Fitting a minibinder to the helices of FlgN

The flagellar protein FlgN from Bacillaceae presents a binder with a long helical surface on which hydrophobic side chains lie among polar and charged ones. A partner has to cover the greasy patches while accommodating groups that would otherwise be content in water. Every structure and binding effect described here was computed, and none was measured.

The target sequence: MTMDTTSNRSKRIQVEKVRDMKFDSLISILEKQLTLYMSLYQLAIRKVDMIKTNDISSLNQIMKEEQKHITAISVLENERIKDLQKRFPKREKVPTISSCIEVAESVQKPILEDLFRQLTNILQKIKEQNDLNQELIKQSLQFVNYSLNLFQPRTNAMNYGPKAEDKSTNAAGVRSLFNSQV

The starting minibinder, 67 residues long: SRLDREAKKGFEYIPKNNAYDQFPEVGDEIVDAVLGDKKGKELRALTKIAAILIMEGYYYQYLLENL

A model of the two together, with the target as the first chain:
């Protein structure tokens, strides 16, 4: 209890702030983010079959759950930034986890190193899965892009120039493509 | 492209609880005329989801770069 005389406590605090900084809050934030990233990755994997089958109802449902995860991640990211700004007030950029490891107390260095590896790995997995899901959904959109490009270029040519008022060209191309029933 | 523009807008204003946040509807009447109402609605839903996935990709890259 009386282990801190004012002079000794002040010296120990200054030494710990330079070399033996405690990152309890940062570790707690990172552990919570890791849990959310693992869950987010599972949601991203589940989207594959929903995209392949155009299951809009399930996709809408899972995207809502995903947005809840991203909101929670963003809140934790803001808490991380604020915590690191308090600890390193003169830096223009928020320090990396690696910078925190360099000044962390010895028992927390391996904890932060392990969290850094796991967070890097899971975020890379999430990004890779998101890239795959983007490719899958772009394949579902290919049909539309071709139809809209064909319609838009022909509509512009037909609507805005002398050829747009030339009913014989418009009638032959458009009727055979879209409305041959008339 | 339009998808890239909408993804960048979405990144700045990530919707909370709104996976269907308003995607610009430019051309919706043209899309419905070409594809029909049912496929037009499907397309708009897939387009909004694609924009969100692109925006999320930028956000994941940001998180990865700022560890």
């Amino acid at each position: 209890m009386t282990m801190d005389t004012t002079s000794n406590r002040s010296k120990r605090i200054q030494v710990e702030k330079v070399r033996d900084m405690k990152f309890d809050s940062l570790i707690s934030i990172l552990e919570k983010q890791l849990t959310l990233y693992m869950s987010l990755y599972q949601l991203a994997i589940r989207k594959v079959d929903m995209i392949k089958t155009n299951d809009i109802s399930s996709l809408n449902q899972i995207m809502k759950e995903e947005q809840k995860h991203i909101t929670a991640i963003s809140v934790l990211e803001n808490e991380r930034i604020k915590d690191l700004q308090k600890r390193f007030p003169k830096r223009e950029k928020v320090p990396t986890i690696s910078s925190c490891i360099e000044v962390a107390e010895s028992v927390q260095k391996p904890i932060l190193e392990d969290l850094f590896r796991q967070l890097t790995n899971i975020l890379q997995k999430i990004k890779e899965q998101n890239d795959l899901n983007q490719e899958l959904i772009k394949q579902s959109l290919q049909f539309v892009n071709y139809s809209l490009n064909l319609f838009q270029p022909r509509t512009n040519a037909m609507n805005y120039g002398p050829k747009a008022e030339d009913k014989s060209t418009n009638a032959a191309g458009v009727r055979s493509l879209f409305n041959s029933q008339v | 492209s339009r998808l890239d523009r909408e993804a960048k807008k979405g990144f700045e204003y990530i919707p909370k609880n709104n996976a269907y946040d308003q995607f610009p509807e430019v051309g919706d009447e043209i899309v419905d005329a070409v594809l029909g109402d049912k496929k037009g609605k499907e397309l708009r839903a897939l387009t909004k989801i694609a924009a969100i996935l692109i925006m999320e990709g930028y956000y994941y890259q940001y998180l990865l770069e700022n560890l």

The binder laid its third helix along the site, from its Glu42 beside the target's Ile56 to its terminal Leu67, just past the helix, beside the target's Ile97. Each variant was made from, and compared with, the best design so far.

The short version for the first variant, Y20L with T47I, was likely no change in binding. Loop position 20 had no steady target contact as tyrosine or leucine, and position 47 in the third helix only grazed the target's Leu141 either way. The pose shifted and the binder's Phe11 met the target's Ile70, but the starting design stayed.

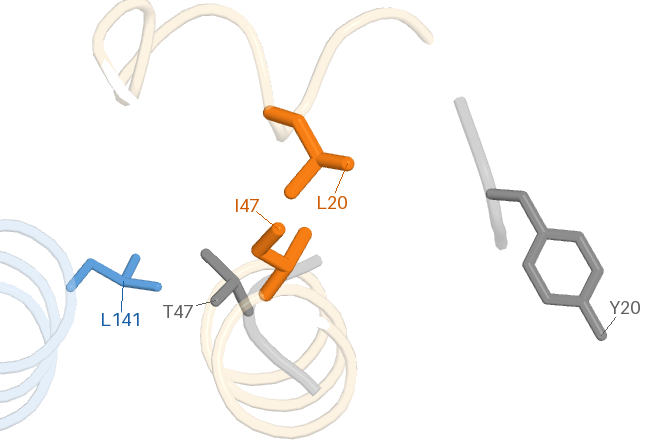
Y20L and T47I near target Leu141, with the old binder laid onto the new pose, old side chains in gray, new ones in orange and target residues in blue. Each close-up shows one of several predicted models, with close polar atoms joined by dashes; a bond that most other predictions lack is treated as absent in the text.

With P15S and V31I, the binder was expected to bind about as tightly. Ser15 in the first helix brushed the target's Gln67, while position 31 in the second gave up a faint touch on the target's Leu148. Both positions were peripheral, and neither substitution was kept.

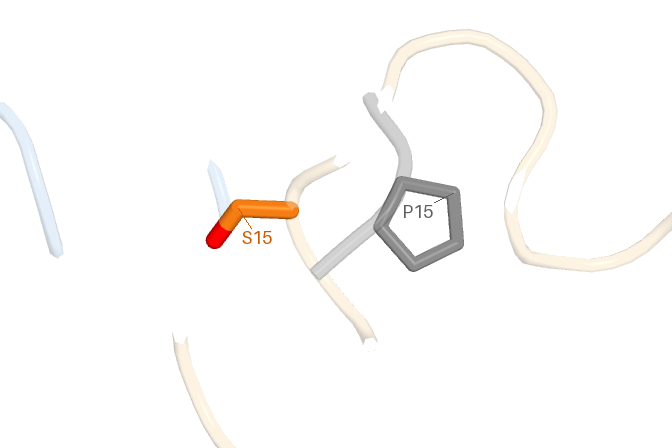
P15S, with the old binder laid onto the new pose and no target residue close enough to draw.

What happened to predicted binding with E56K was that it rose sharply. In the third helix, Glu56 had pressed its negative charge against the target's Glu66. Lysine formed a salt bridge there, while keeping the hydrogen bond to the target's Gln67 and the contact with its Ile70. The pose also shifted, bringing the binder's Tyr20, Phe23 and Pro24 onto that same patch. The charge reversal and the broader interface plausibly both helped, and this became the best design so far.

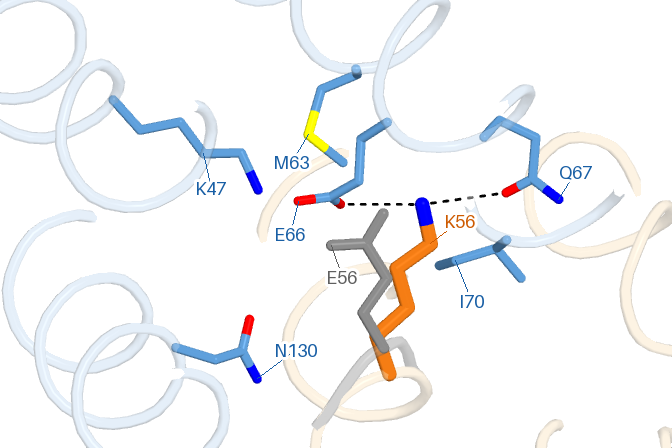
E56K among target Glu66, Gln67 and Ile70.

The verdict on Y60W was neutral for predicted binding. Tryptophan at this third-helix position met the same target residues as tyrosine: Leu40, Ile70, Ile126, Lys127 and Asn130. The larger ring found no additional partner, and Tyr60 stayed.

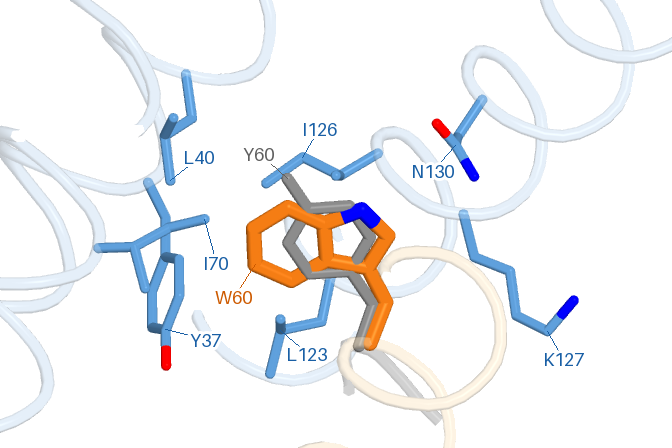
Y60W among target Leu40, Ile70, Ile126, Lys127 and Asn130.

In short, E42Q likely meant far worse binding. The binder's Glu42 had hydrogen-bonded to the target's Asn54 and rested against its Ile56 and Val144, whereas glutamine only skimmed Asn54 and Val144. Farther away, the binder's Asp4 lost a salt bridge to the target's Lys138, and its Tyr20 and Pro24 let go of the target's Gln67. Since the two side chains are similar in size, the carboxylate itself may have helped seat the binder. Glu42 was retained.

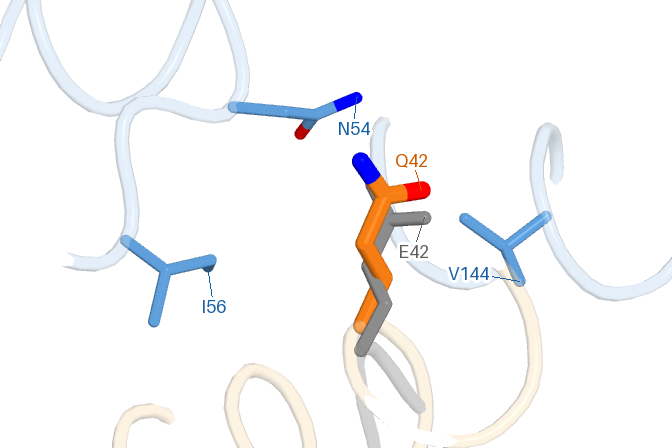
E42Q beside target Asn54, Ile56 and Val144.

With P15K and K38V, the binder was expected to bind more tightly. Position 15 had no lasting target contact before or after, and loop position 38 lost a marginal one with the target's Met158. Elsewhere, the binder's Asn18 gained a hydrogen bond to the target's Asn78, and its Leu63 settled against the target's Glu77. The local contacts did not explain the gain, and neither substitution was tested alone. Both were carried forward with E56K in the best design so far.

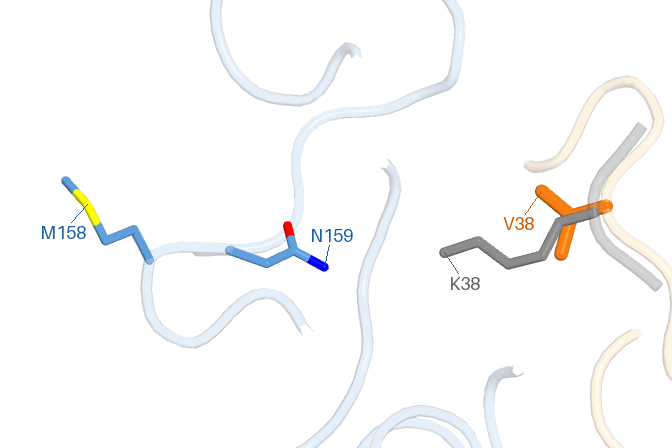
K38V near target Met158 and Asn159.

With Y60F, predicted binding stayed put. Phenylalanine kept all of tyrosine's neighbours, including the target's Leu40 and Ile126. Together with the tryptophan result, this suggested that an aromatic ring sufficed and the hydroxyl added little. The substitution was not kept.

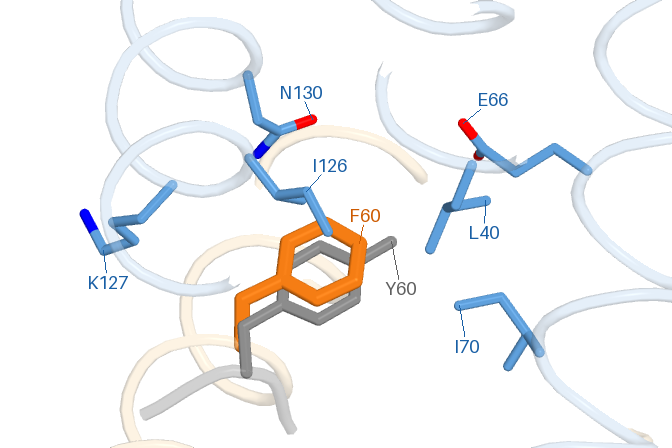
Y60F among target Leu40, Ile70, Ile126, Lys127 and Asn130.

For K56D with L64M, the computed verdict was neutral for binding. Asp56 lost the salt bridge and put a negative charge back near the target's Glu66, while Met64, late in the third helix, kept the target's Leu123 and traded its Thr120 and Gln124 for Lys127. New contacts elsewhere, such as the binder's Tyr59 with the target's Ile73, may have compensated. The pair was set aside, but it showed that charge alone could not account for the results at position 56.

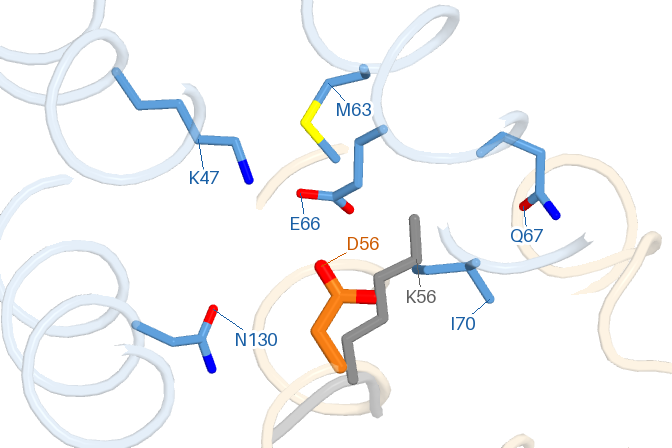
K56D near target Lys47, Glu66, Gln67 and Ile70.

The short version for L53P was likely no change in binding. Proline kept the backbone hydrogen bonds to the target's Asn130 and Gln134 but lost leucine's packing against its Met63, Asn133 and Gln134. The binder's Lys56 also lost its salt bridge. Proline usually strains the middle of a helix, and the contacts did not explain this tolerance. Leu53 stayed.

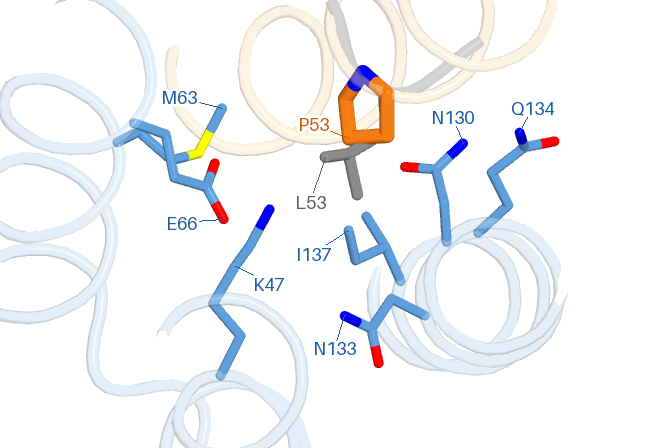
L53P among target Met63, Asn130, Asn133 and Gln134.

With I54F, the binder was expected to hold on just as tightly. Either side chain lay against the target's Gln134 and Lys138, polar residues that apparently offered a larger hydrophobic group nothing extra. The binder's Asp4 salt bridge and Asn18 hydrogen bond dropped away, and Ile54 was retained.

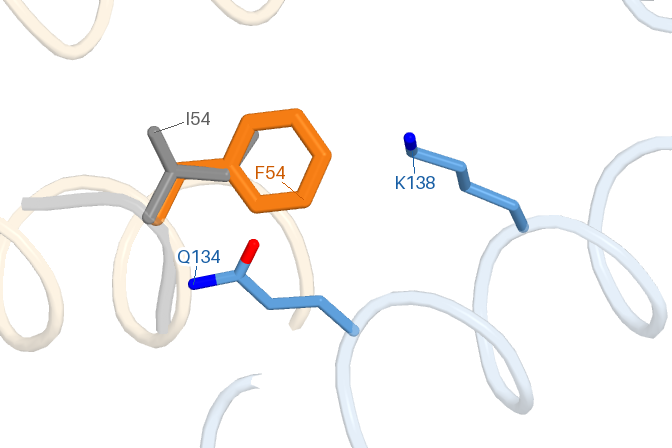
I54F beside target Gln134 and Lys138.

Predicted binding held level with I49A and G57L, both in the third helix. Ile49 had reached the target's Leu59, Met63 and Ile137, while alanine kept only Met63. Leu57 leaned on the target's Lys127 and Asn130, which glycine had hardly reached. A gain might have offset a loss, though the pair alone could not show that, and neither was kept.

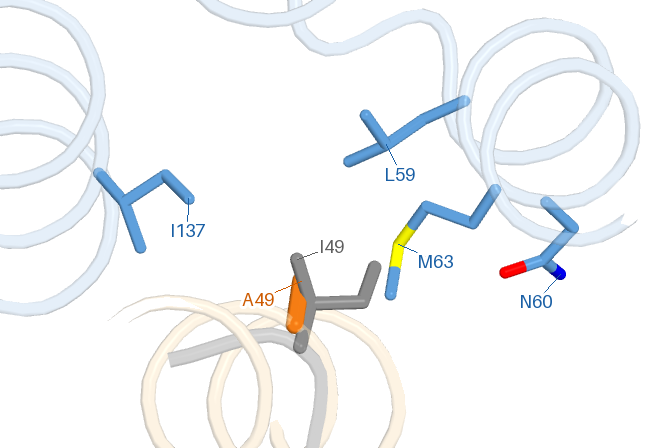
I49A, from the variant with G57L, near target Leu59, Met63 and Ile137.

On its own, I49A was also judged neutral for modelled binding. Alanine made only glancing contact with the target's Leu59, Met63 and Ile137, so there had probably been little loss for the binder's Leu57 to offset. Ile49 remained.

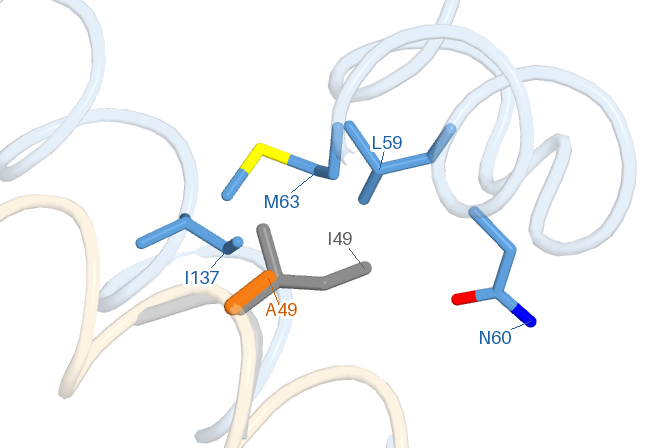
I49A alone, near target Leu59, Met63 and Ile137.

In brief, A45Y with L64A likely left binding unchanged. Early in the third helix, Tyr45 spread over the target's Ile56, Leu59 and Asn60 and hydrogen-bonded to Asn60, where alanine had merely brushed Ile56. However, the binder's neighbouring Leu46 and Ile49 lost contacts, and Ala64 kept only the target's Leu123. Packing seemed to have been redistributed, and the pair was dropped.

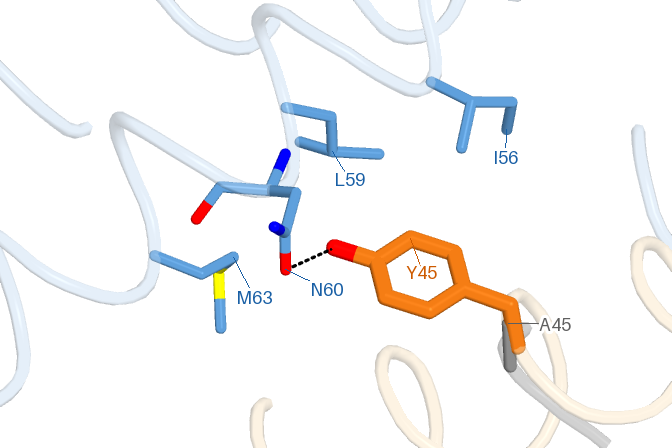
A45Y beside target Ile56, Leu59, Asn60 and Met63.

With L43V and L67F, the binder was expected to bind much as before. Val43 still reached the target's Val144, and Phe67 occupied leucine's largely hydrophobic pocket of target Ile97, Phe116, Leu119, Thr120 and Leu123, though without the backbone hydrogen bond to Ile97. Both sites appeared flexible about size, and the leucines stayed.

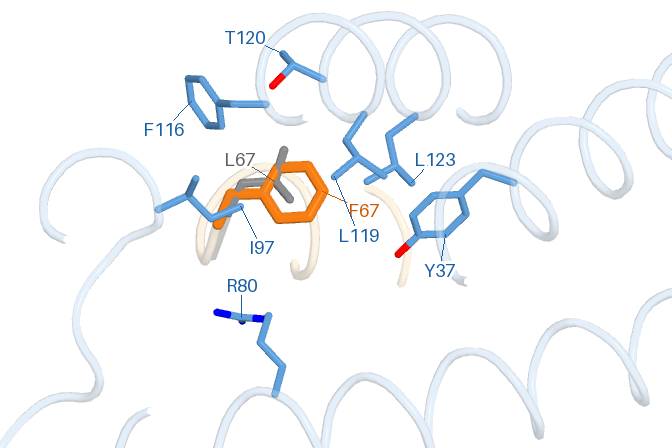
L67F among target Ile97, Phe116, Leu119, Thr120 and Leu123.

What happened to predicted binding with E42L and K56E was that it fell steeply. Leu42 touched the target's Ile56 and Val144 but could not hydrogen-bond to its Asn54. Glu56 found a salt bridge with the target's Lys47, yet again crowded its Glu66. The pose shifted, and the binder's Asp4, Asn18 and Tyr20 lost their polar links. Earlier single substitutions made both changes plausible causes, and neither was carried forward.

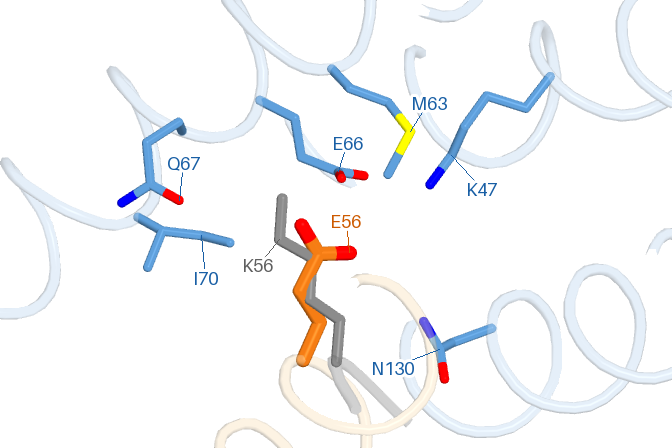
K56E among target Lys47, Glu66, Gln67 and Ile70.

The verdict on L43F with A50V was neutral for predicted binding. Phe43 extended from the target's Val144 to its Leu141 and Asn145, and Val50 from the target's Ile137 to its Gln134 and Lys138. The binder's Leu53 meanwhile stopped resting on that glutamine. The added bulk along the third helix brought no evident benefit and was not kept.

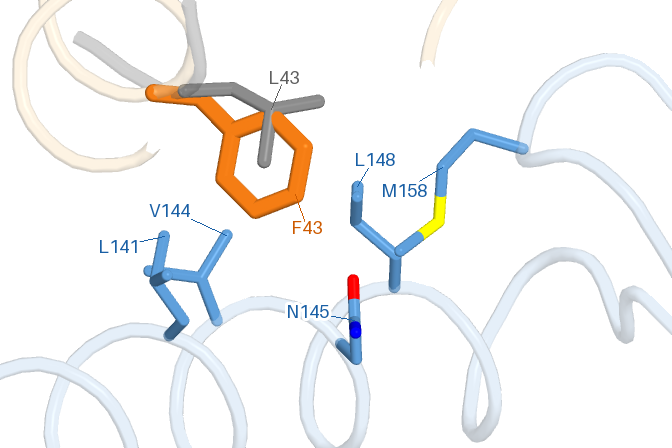
L43F near target Leu141, Val144 and Asn145.

The short version for L64M alone was likely no change in binding. Methionine kept the target's Leu123 and Gln124 and exchanged its Thr120 for Lys127, apparently an even trade between similar hydrophobic side chains. That also made Met64 an unlikely source of compensation in the earlier K56D variant. Leu64 stayed.

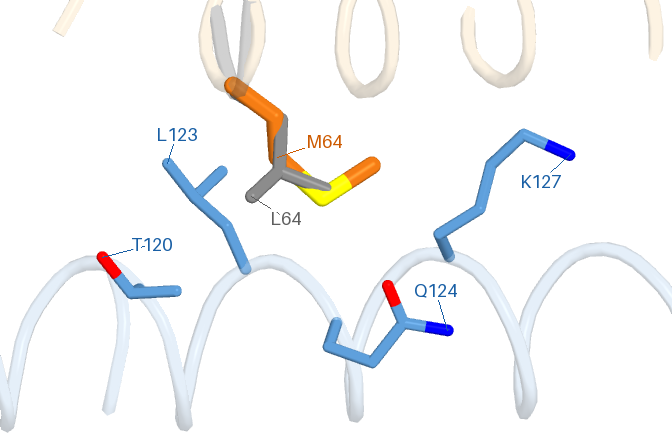
L64M beside target Thr120, Leu123, Gln124 and Lys127.

The best design overall combined E56K, P15K and K38V. It was predicted to bind far better than the starting design, with a confidently modelled interface.

Its sequence: SRLDREAKKGFEYIKKNNAYDQFPEVGDEIVDAVLGDVKGKELRALTKIAAILIMKGYYYQYLLENL

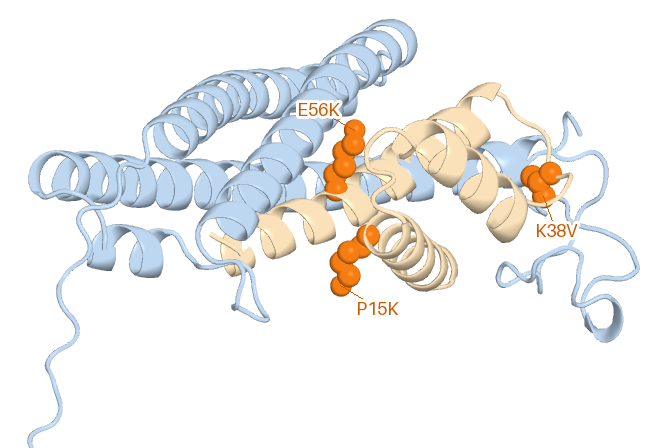
The whole final complex, with the target in pale blue, the binder in pale orange and the side chains that differ from the start as orange spheres.

For this target, the predictions favored a long hydrophobic helix face with well-placed polar side chains. The clearest preferences were glutamate at binder position 42, hydrogen-bonded to the target's Asn54, and lysine at 56, paired with the target's Glu66. They argued against glutamine at 42 and glutamate at 56, although the shorter aspartate at 56 was tolerated alongside L64M. Leucine at 42 was suspect but never isolated. The binder's Lys15 and Val38 were favored as a pair, for reasons that remained unclear.

Much of the packing came from the binder's Leu46, Ile49 and Leu53 over the target's Ile56, Met63 and Ile137, an aromatic ring at position 60 against the target's Leu40 and Ile126, and hydrophobic side chains at 63, 64 and 67 around the target's Leu123. Where tested, this face accepted changes of size without rewarding extra bulk. The predictions therefore favored keeping it hydrophobic and taking the most care over the chemistry at positions 42 and 56.